User: An arginine on a target helix lies against the VL loops of my starting antibody Fv. The target is a thymidylate kinase-like domain-containing protein from the Parcubacteria group.

Target: MLIVIDGIDGTGKTTQTEYLIKNLKKAGYAVETLDFPHYQNFFGQMVRQYLAGEFGNIDQVDPHLATMLYALDRWQTKNKIQKWLKQKKVVVLARYTTANLIHQAIKVPASKRADFQNWIENLEYEILGLPKPDLVVCLYLPARMAYTLITKRGRPKDIHEADIMHLNAAANQALKLCRQHKTWRLLRCHRGNTILSREEVAKQLWRLTAPFI

Starting Fv: VH: DVQLQESGPSLVKPSQTLSLTCSVTGDSISSGSWSWIRKFPGNRLEYMGYVSSFGYTDYNPSLKSRISITRDTSKNQYYLDLNSVTTEDTATYYCANYYLAYWGQGTLVTVSA VL: DIVLTQSPATLSVTPGNSVSLSCRASQSEEIEVHWYQQKSHESPRLLIKFTIFLQSGIPSRFSGSGSGTDFTLSINSVETEDFGMYFCQQVNDDPYTFGGGTKLEIK

Modelled complex:
């Protein structure tokens, strides 16, 4: 069982992944996890260099190149993930191929985005042979709320977290992907103008995931 | 600070191509995305499309077969071509950055026989 | 396409009074809006981005609010330079449609 937690920056993906793992273990499942990018890997180091501007200004790097770097970072862990799945473990990933579908796809115009998504899926799943998720849960906040939370934490080095325009595009893409794919579920981390507590989001995350295990 | 200036003809005949230039100063057009917007008589605004920092374009579907947005990074200019114009294309045309924080002054283009 | 309905079409106000301008979206999903001012013979000027964030250089008497599909531009203590057209724009789905505008005029 391969479960992916993704979503826009500021939604607490890491915290929610930890809550889900705790609940799965409490329910008696053997659980394994990874977070991406995996910066210890060769291609994870290349992703770090990309984010640091070593391949030029981030805005000037073709999204196909960025996509390939992230995909190859994941490819380096493919055999480990496949082994865990063959062992019948529940694998919970914080970000996966889904991050390319959200964050790289929004760098191309909407009219070309479907073709780019197909290219990403072919690269990750067919060419590189990465396993497809059984469930993707996208943590969602409106861009105005995510931006407010990120700016309270200070400016992170990741260029995607500080840009409200990027946050809005990513949020809209996640909504679209959840409409397009039956294995994707949207989890709203807010109610109206109120941000839900970490515990309430975790409770809803469990409700979304429990039927699939 | 970023400044944008439209230039081109003020009168175009039906069935011809409307061609406009936007000159950008204060920023490199290769580092951002750049838009065209028009305002019809009667105060209706229409987003026409943009060209991205990577040279990709996206167009309003209502214009998709007639519109082309291109750029020349060596001149720091980007362009609008609108083919097969009719009198319904009479409008004030604005260039602007992608987020519409910086606008040109606008240029009125009249389509008339 | 997302249709934005602005109301009222015209709003007459005495300088010094406060006003609220409405923008409503045709769909049920949440969106974000920008607000623009356009005075006669001028280009549109961005006032509010992403529903609530005041653009740099815009006076603090302007504010934005709303959520979901209902949005408001508020002007506290209208000044004579505030008269003109006001437009909302949705920034979620292509094409990035504009509302039909509200004319703010002196009473």
């Amino acid at each position: 069982m391969l479960i992916v937690i993704d979503g826009i920056d500021g939604t607490g993906k890491t915290t929610q992944t930890e809550y889900l793992i705790k609940n799965l273990k409490k329910a008696g499942y053997a659980v394994e996890t990874l977070d991406f990018p995996h910066y210890q890997n060769f291609f994870g180091q290349m992703v770090r260099q990309y984010l640091a501007g070593e391949f030029g200004n981030i805005d000037q790097v073709d999204p196909h190149l960025a996509t390939m770097l992230y995909a190859l970072d994941r490819w380096q862990t493919k055999n480990k993930i496949q082994k865990w799945l063959k062992q019948k473990k529940v694998v919970v990933l914080a970000r996966y191929t889904t991050a390319n579908l959200i964050h790289q796809a929004i760098k191309v115009p909407a009219s070309k985005r479907a073709d780019f998504q197909n290219w990403i899926e072919n690269l990750e799943y067919e060419i590189l042979g990465l396993p497809k998720p059984d469930l993707v849960v996208c943590l969602y906040l409106p861009a105005r709320m995510a931006y407010t939370l990120i700016t309270k934490r200070g400016r992170p080095k990741d260029i995607h977290e500080a840009d409200i325009m990027h946050l809005n595009a990513a949020a809209n893409q996640a909504l679209k992907l959840c409409r397009q794919h039956k294995t994707w579920r949207l989890l709203r981390c807010h109610r109206g103008n109120t941000i839900l507590s970490r515990e309430e989001v975790a409770k809803q995350l469990w409700r979304l995931t429990a039927p699939f295990i | 600070d970023v400044q944008l200036q439209e230039s081109g003809p003020s009168l175009v005949k039906p069935s011809q191509t409307l061609s406009l230039t936007c000159s950008v100063t204060g920023d490199s057009i290769s580092s951002g995305s750049w838009s065209w917007i028009r305002k019809f008589p009667g105060n209706r605004l229409e987003y026409m499309g943009y060209v991205s920092s990577f040279g990709y374009t996206d167009y309003n579907p209502s214009l998709k077969s007639r519109i082309s947005i291109t750029r020349d990074t060596s001149k720091n200019q980007y362009y609008l071509d609108l083919n097969s114009v009719t009198t319904e294309d009479t409008a004030t045309y604005y260039c602007a950055n992608y987020y519409l924080a910086y606008w040109g002054q606008g240029t009125l283009v009249t389509v008339s026989a | 396409d997302i249709v934005l309905t602005q109301s009222p079409a015209t709003l007459s106000v005495t300088p010094g009074n406060s006003v609220s301008l409405s923008c409503r979206a045709s769909q049920s999903e949440e969106i974000e809006v920008h607000w623009y001012q356009q005075k006669s013979h001028e280009s549109p000027r961005l006032l509010i981005k992403f529903t609530i964030f005041l653009q740099s250089g815009i006076p603090s008497r302007f504010s934005g609010s709303g959520s979901g599909t209902d949005f408001t531009l508020s002007i506290n203590s209208v000044e004579t330079e505030d008269f003109g057209m006001y437009f909302c724009q949705q920034v979620n789905d292509d094409p990035y449609t504009f509302g039909g505008g509200t004319k703010l005029e002196i009473k």

How should I read the residue names and results?

Expert: That arginine is Arg144. Numbering is sequential along each chain; binder residues carry VH or VL, and the rest are the target's. All structures and binding effects here are computed, not measured. Each mutant is compared with the reference, the best design so far.

User: What happens with VH Tyr56Val, VH Tyr99Phe and VL Glu32Asp?

Expert: VH Tyr56 rests on Val108 and Pro109, VH Tyr99 on Met165, and VL Glu32 forms a salt bridge with Arg144. The modelled interface deteriorates sharply. No reliable binding arrangement emerges, and no single replacement can be blamed.

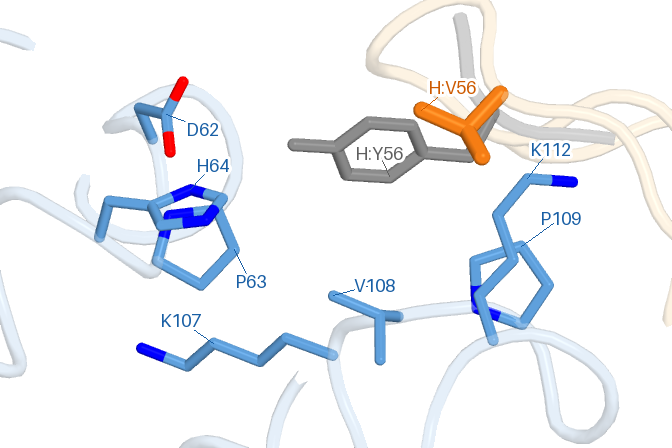
VH Tyr56Val near Val108 and Pro109, with the old side chain gray, the new one orange and target residues blue. Dashes in these pictures mark polar contacts in a single prediction; only those that persist from model to model count as bonds in the text.

User: And VH Tyr99Ser with VL Glu29Asp?

Expert: VH Tyr99 contacts Met165, while VL Glu29 pairs with Arg179. This mutant is predicted to boost binding and becomes the reference. VH Ser99 keeps Met165 and hydrogen-bonds to Glu161. VL Asp29 has no lasting partner, but VL Glu30 gains Tyr140, Leu175 and a salt bridge with Arg188. Either replacement could be responsible.

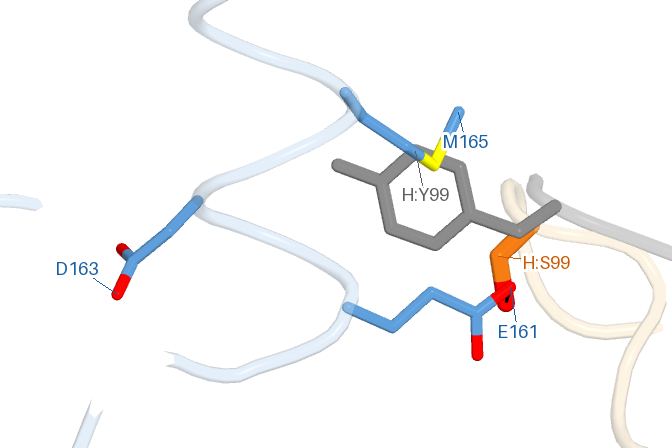
VH Tyr99Ser beside Glu161 and Met165.

User: What about VL Phe50Trp alone?

Expert: VL Phe50 lies against Ile164, Met165 and Asn168. The replacement is predicted to destabilize the complex severely, leaving no dependable docking. The larger indole probably cannot fit against this helix.

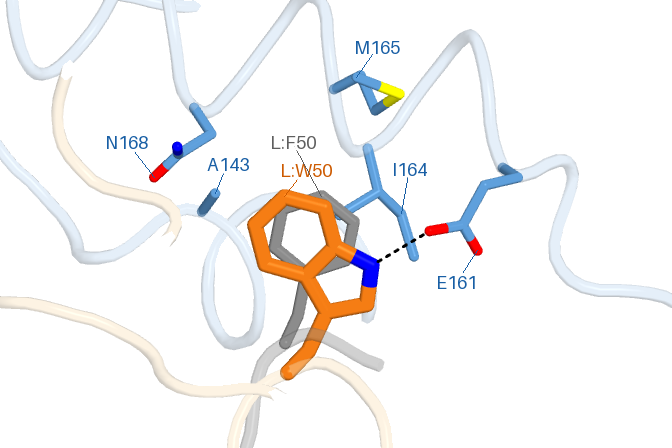
VL Phe50Trp with Ile164, Met165 and Asn168.

User: VL Thr51Val with VL Asp94Glu?

Expert: The old residues only graze Arg144 and Ala110, respectively. The modelled interface improves, so both replacements carry forward. VL Val51 packs against Arg144, VL Glu94 still only brushes Ala110, and VL Asp29 pairs with Arg188. Trading hydroxyl for methyl may suit the arginine's aliphatic stem, though that effect is not isolated.

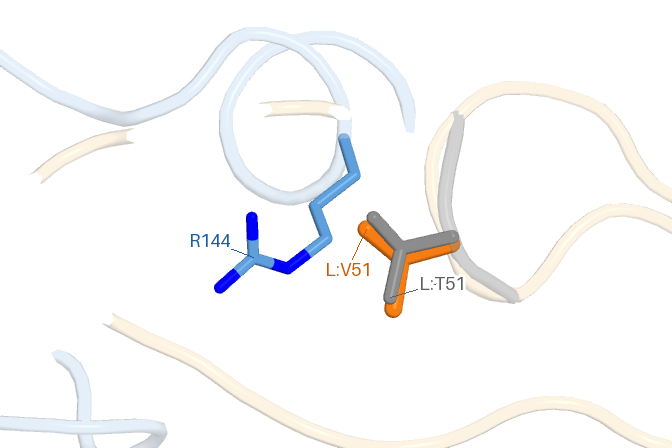
VL Thr51Val next to Arg144.

User: How do VL Asp29Glu, VL Phe50Trp and VL Val51Tyr fare?

Expert: VL Asp29 pairs with Arg188, VL Phe50 covers Ile164, Met165 and Asn168, and VL Val51 meets Arg144. The mutant is predicted to diminish binding greatly, with no trustworthy placement. The tryptophan could suffice to explain this, given its effect alone.

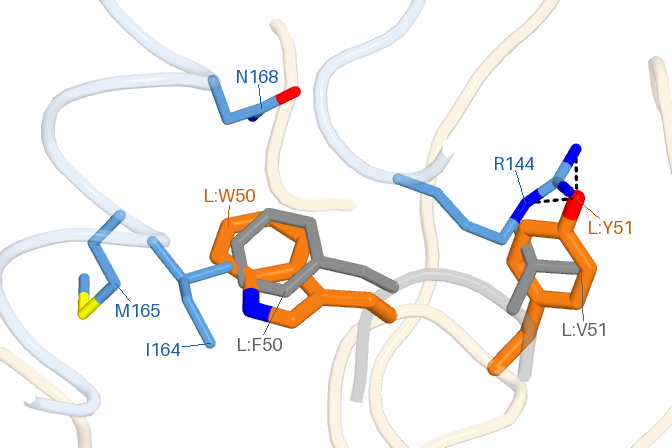
VL Phe50Trp and VL Val51Tyr near Arg144, Ile164 and Met165.

User: What does VL Ile31Pro do?

Expert: VL Ile31 hardly reaches Arg144. Predicted binding is essentially unchanged, and the reference stays. Proline is just as peripheral, which may explain the tolerance.

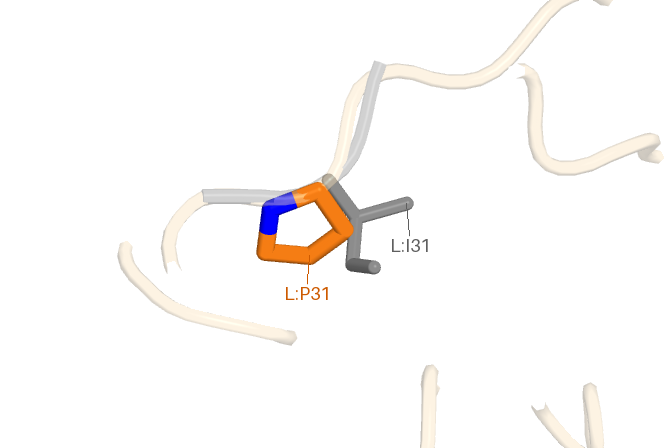
VL Ile31Pro, with no target residue near enough to draw.

User: Take VH Tyr50Leu, VL Glu30Phe and VL Glu94Asp.

Expert: VH Tyr50 sits on Pro109, and VL Glu94 skims Ala110. VL Glu30 touches Tyr140 and Leu175, pairs with Arg188 and hydrogen-bonds to His190. The modelled interface deteriorates badly. VH Leu50 loses Pro109, VL Phe30 packs without those polar bonds, and VL Asp94 meets Ala110. Losing the ring, the charge or both may be the cause.

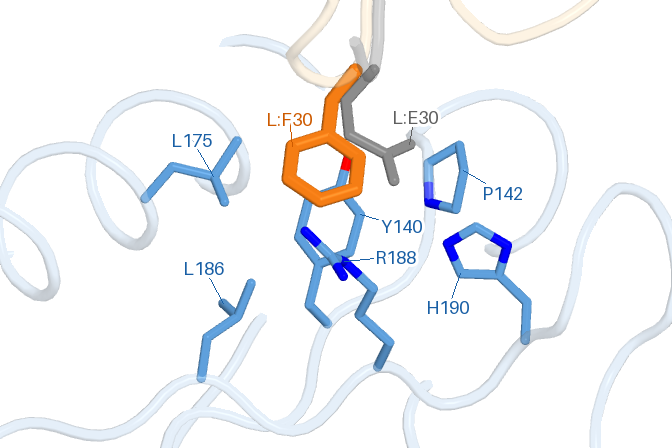
VL Glu30Phe among Tyr140, Leu175, Arg188 and His190.

User: And VL Ile52Ser?

Expert: VL Ile52 leans on Arg144. The replacement is predicted to destabilize the complex. Serine makes no lasting contact, and VL Glu32 loses its bond to the Arg144 backbone. Nonpolar bulk seems to help seat this region.

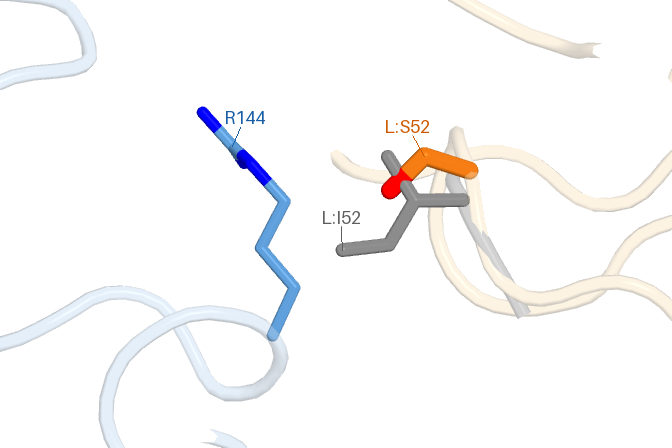
VL Ile52Ser beside Arg144.

User: What of VH Ser53Lys, VH Asp58Gly and VL Val91Leu?

Expert: VH Ser53 grazes Asp59 and Gln60. VH Asp58 contacts Pro109 and hydrogen-bonds to Ala110 and Ser111, while the VL Val91 backbone bonds to Asn168. Together the replacements are predicted to stabilize the complex, giving a new reference. VH Lys53 forms a salt bridge with Asp59, and the VL Leu91 backbone adds Asn172. These gains may outweigh the bonds lost at VH Gly58 and VL Glu30, but credit cannot be divided.

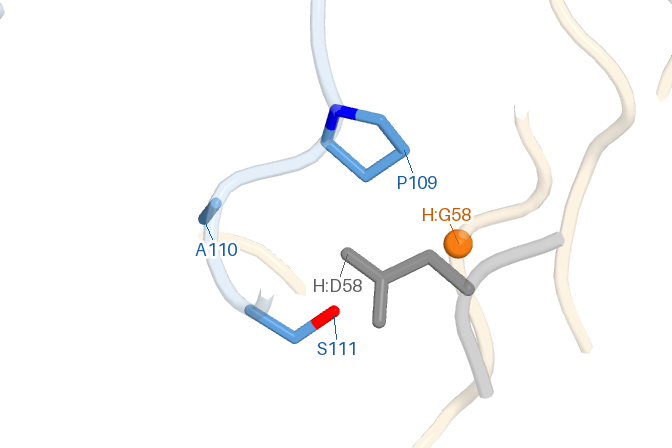
VH Asp58Gly near Pro109, Ala110 and Ser111.

User: How does VH Phe54Asp compare?

Expert: VH Phe54 nestles among Asp59, Val61, Pro63 and Lys107. The modelled interface deteriorates. Aspartate only brushes Asp59 and Gln60, probably because it lacks the ring's surface and brings a negative charge toward an acidic loop.

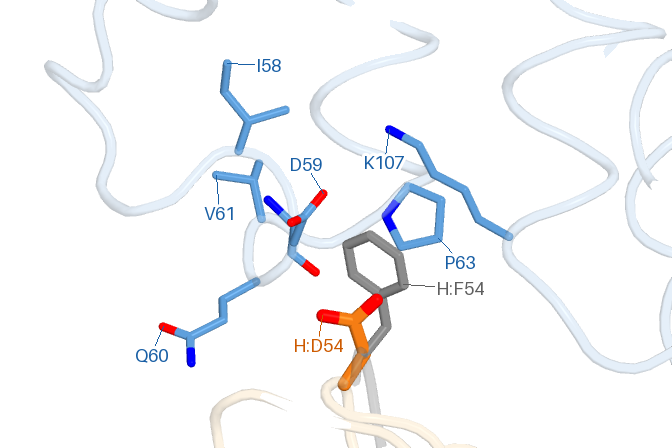
VH Phe54Asp with Asp59, Val61, Pro63 and Lys107.

User: And VH Ser52Asn?

Expert: VH Ser52 has only glancing contact with Lys107. This replacement is predicted to boost binding and joins the reference. Asparagine hydrogen-bonds to the Lys107 backbone, apparently spanning a gap too wide for serine.

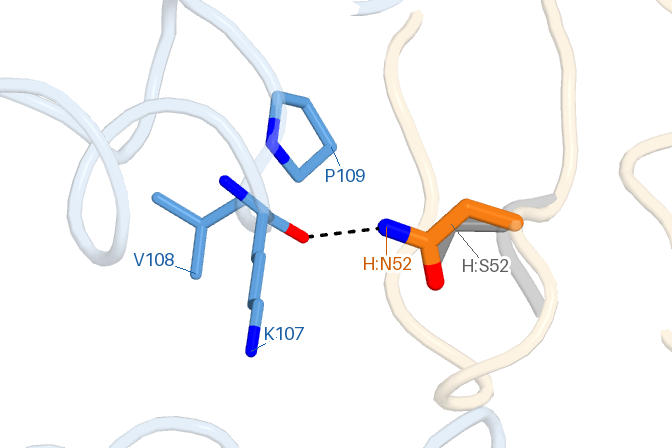
VH Ser52Asn next to Lys107.

User: What about VH Phe54His with VL Phe53Leu?

Expert: VH Phe54 lies along the Asp59 loop and Lys107; VL Phe53 covers Arg144, Tyr147 and Ile164. The modelled interface holds about level, so neither is kept. VH His54 retains much of the packing and bonds to the Asp59 and Val61 backbones, while VL Leu53 merely skims Ile164. A gain may offset a loss.

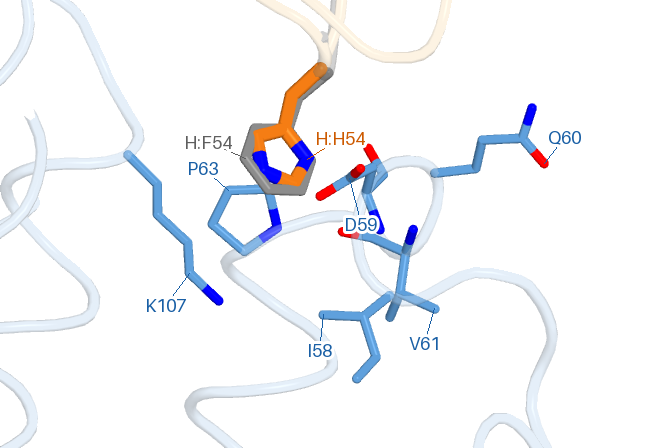
VH Phe54His near Asp59, Val61 and Pro63.

User: And VH Phe54Tyr?

Expert: The phenylalanine touches Asp59, Gln60, Val61, Pro63 and Lys107. Predicted stability hardly shifts, and the reference stands. Tyrosine packs similarly, suggesting that the ring matters more than its decoration.

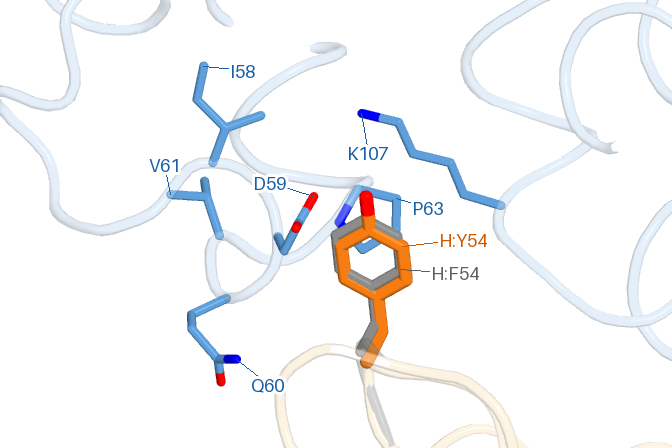
VH Phe54Tyr beside Asp59, Pro63 and Lys107.

User: What follows from VH Ser31Phe with VL Glu32Val?

Expert: VH Ser31 scarcely meets Asp59. VL Glu32 pairs with Arg144 and hydrogen-bonds to the Ala143 and Arg144 backbones. The mutant is predicted to diminish binding drastically. VH Phe31 reaches Asn57, but VL Val32 only grazes Asn168. Losing the carboxylate is the likelier cause, though it is not tested alone.

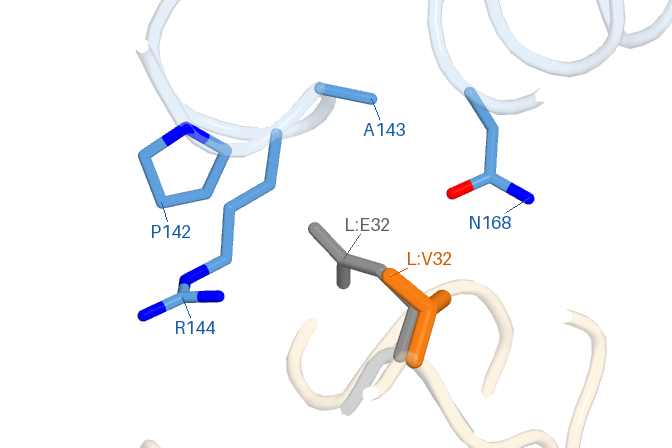
VL Glu32Val near Ala143, Arg144 and Asn168.

User: VH Lys53Arg with VL Asn92Ser?

Expert: VH Lys53 pairs with Asp59, and VL Asn92 bonds to Asn172 through both backbone and side chain. Predicted binding stays much the same, as does the reference. The salt bridge and backbone bond survive, which is presumably enough.

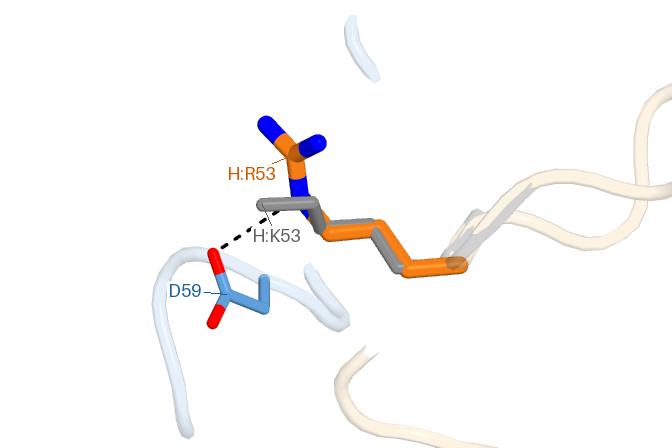
VH Lys53Arg beside Asp59.

User: And VH Lys53Asn with VL Phe50Arg?

Expert: VH Lys53 has its Asp59 salt bridge, and VL Phe50 its Ile164, Met165 and Asn168 patch. This mutant is predicted to destabilize the complex greatly. VH Asn53 bonds only to the Asp59 backbone. VL Arg50 pairs with Glu161 and keeps Ile164, but VL Glu32 loses its backbone partners. The new salt bridge seems unable to compensate for the combined losses.

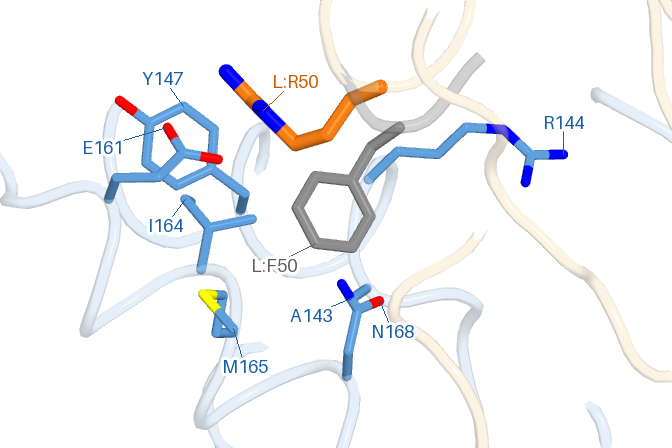
VL Phe50Arg among Glu161, Ile164, Met165 and Asn168.

User: Which design is best overall, and what does this target want?

Expert: The reference reached with VH Ser52Asn is best, and its modelled interface improves greatly on the start. It also carries VH Ser53Lys, Asp58Gly and Tyr99Ser, and VL Glu29Asp, Thr51Val, Val91Leu and Asp94Glu.

Final Fv: VH: DVQLQESGPSLVKPSQTLSLTCSVTGDSISSGSWSWIRKFPGNRLEYMGYVNKFGYTGYNPSLKSRISITRDTSKNQYYLDLNSVTTEDTATYYCANYSLAYWGQGTLVTVSA VL: DIVLTQSPATLSVTPGNSVSLSCRASQSDEIEVHWYQQKSHESPRLLIKFVIFLQSGIPSRFSGSGSGTDFTLSINSVETEDFGMYFCQQLNDEPYTFGGGTKLEIK

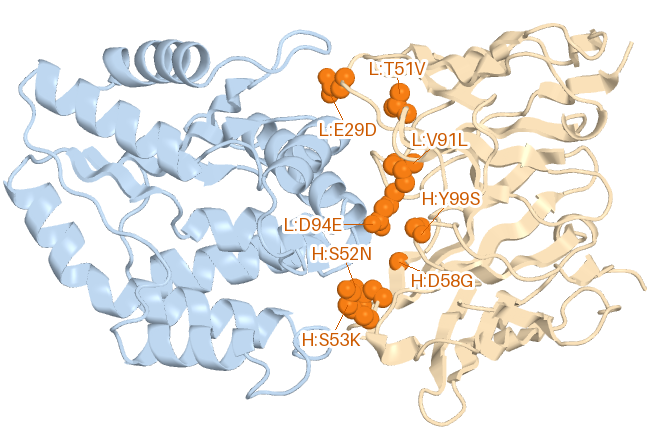
The final complex, with the target pale blue, the binder pale orange and changed side chains as orange spheres.

Around Arg144, the predictions favor acidic VL Glu30 and VL Glu32, with nonpolar VL Val51 and VL Ile52. They favor VL Phe50 against Ile164 and Met165, and backbone bonds from VL positions 91 and 92 to Asn168 and Asn172. In the final model, VL Asp29 also pairs with Arg179 and VL Glu94 with Arg113.

On the VH side, they favor Asn52 reaching the Lys107 backbone, a positive charge at VH position 53 facing Asp59, a ring at VH position 54, and VH Tyr50 and VH Tyr56 over Pro109.

They disfavor VL Trp50, VL Ser52 and VH Asp54. With less certainty, because those replacements come in combinations, they also disfavor VL Arg50, shrinking those VH tyrosines, and altering VL Glu30 or VL Glu32.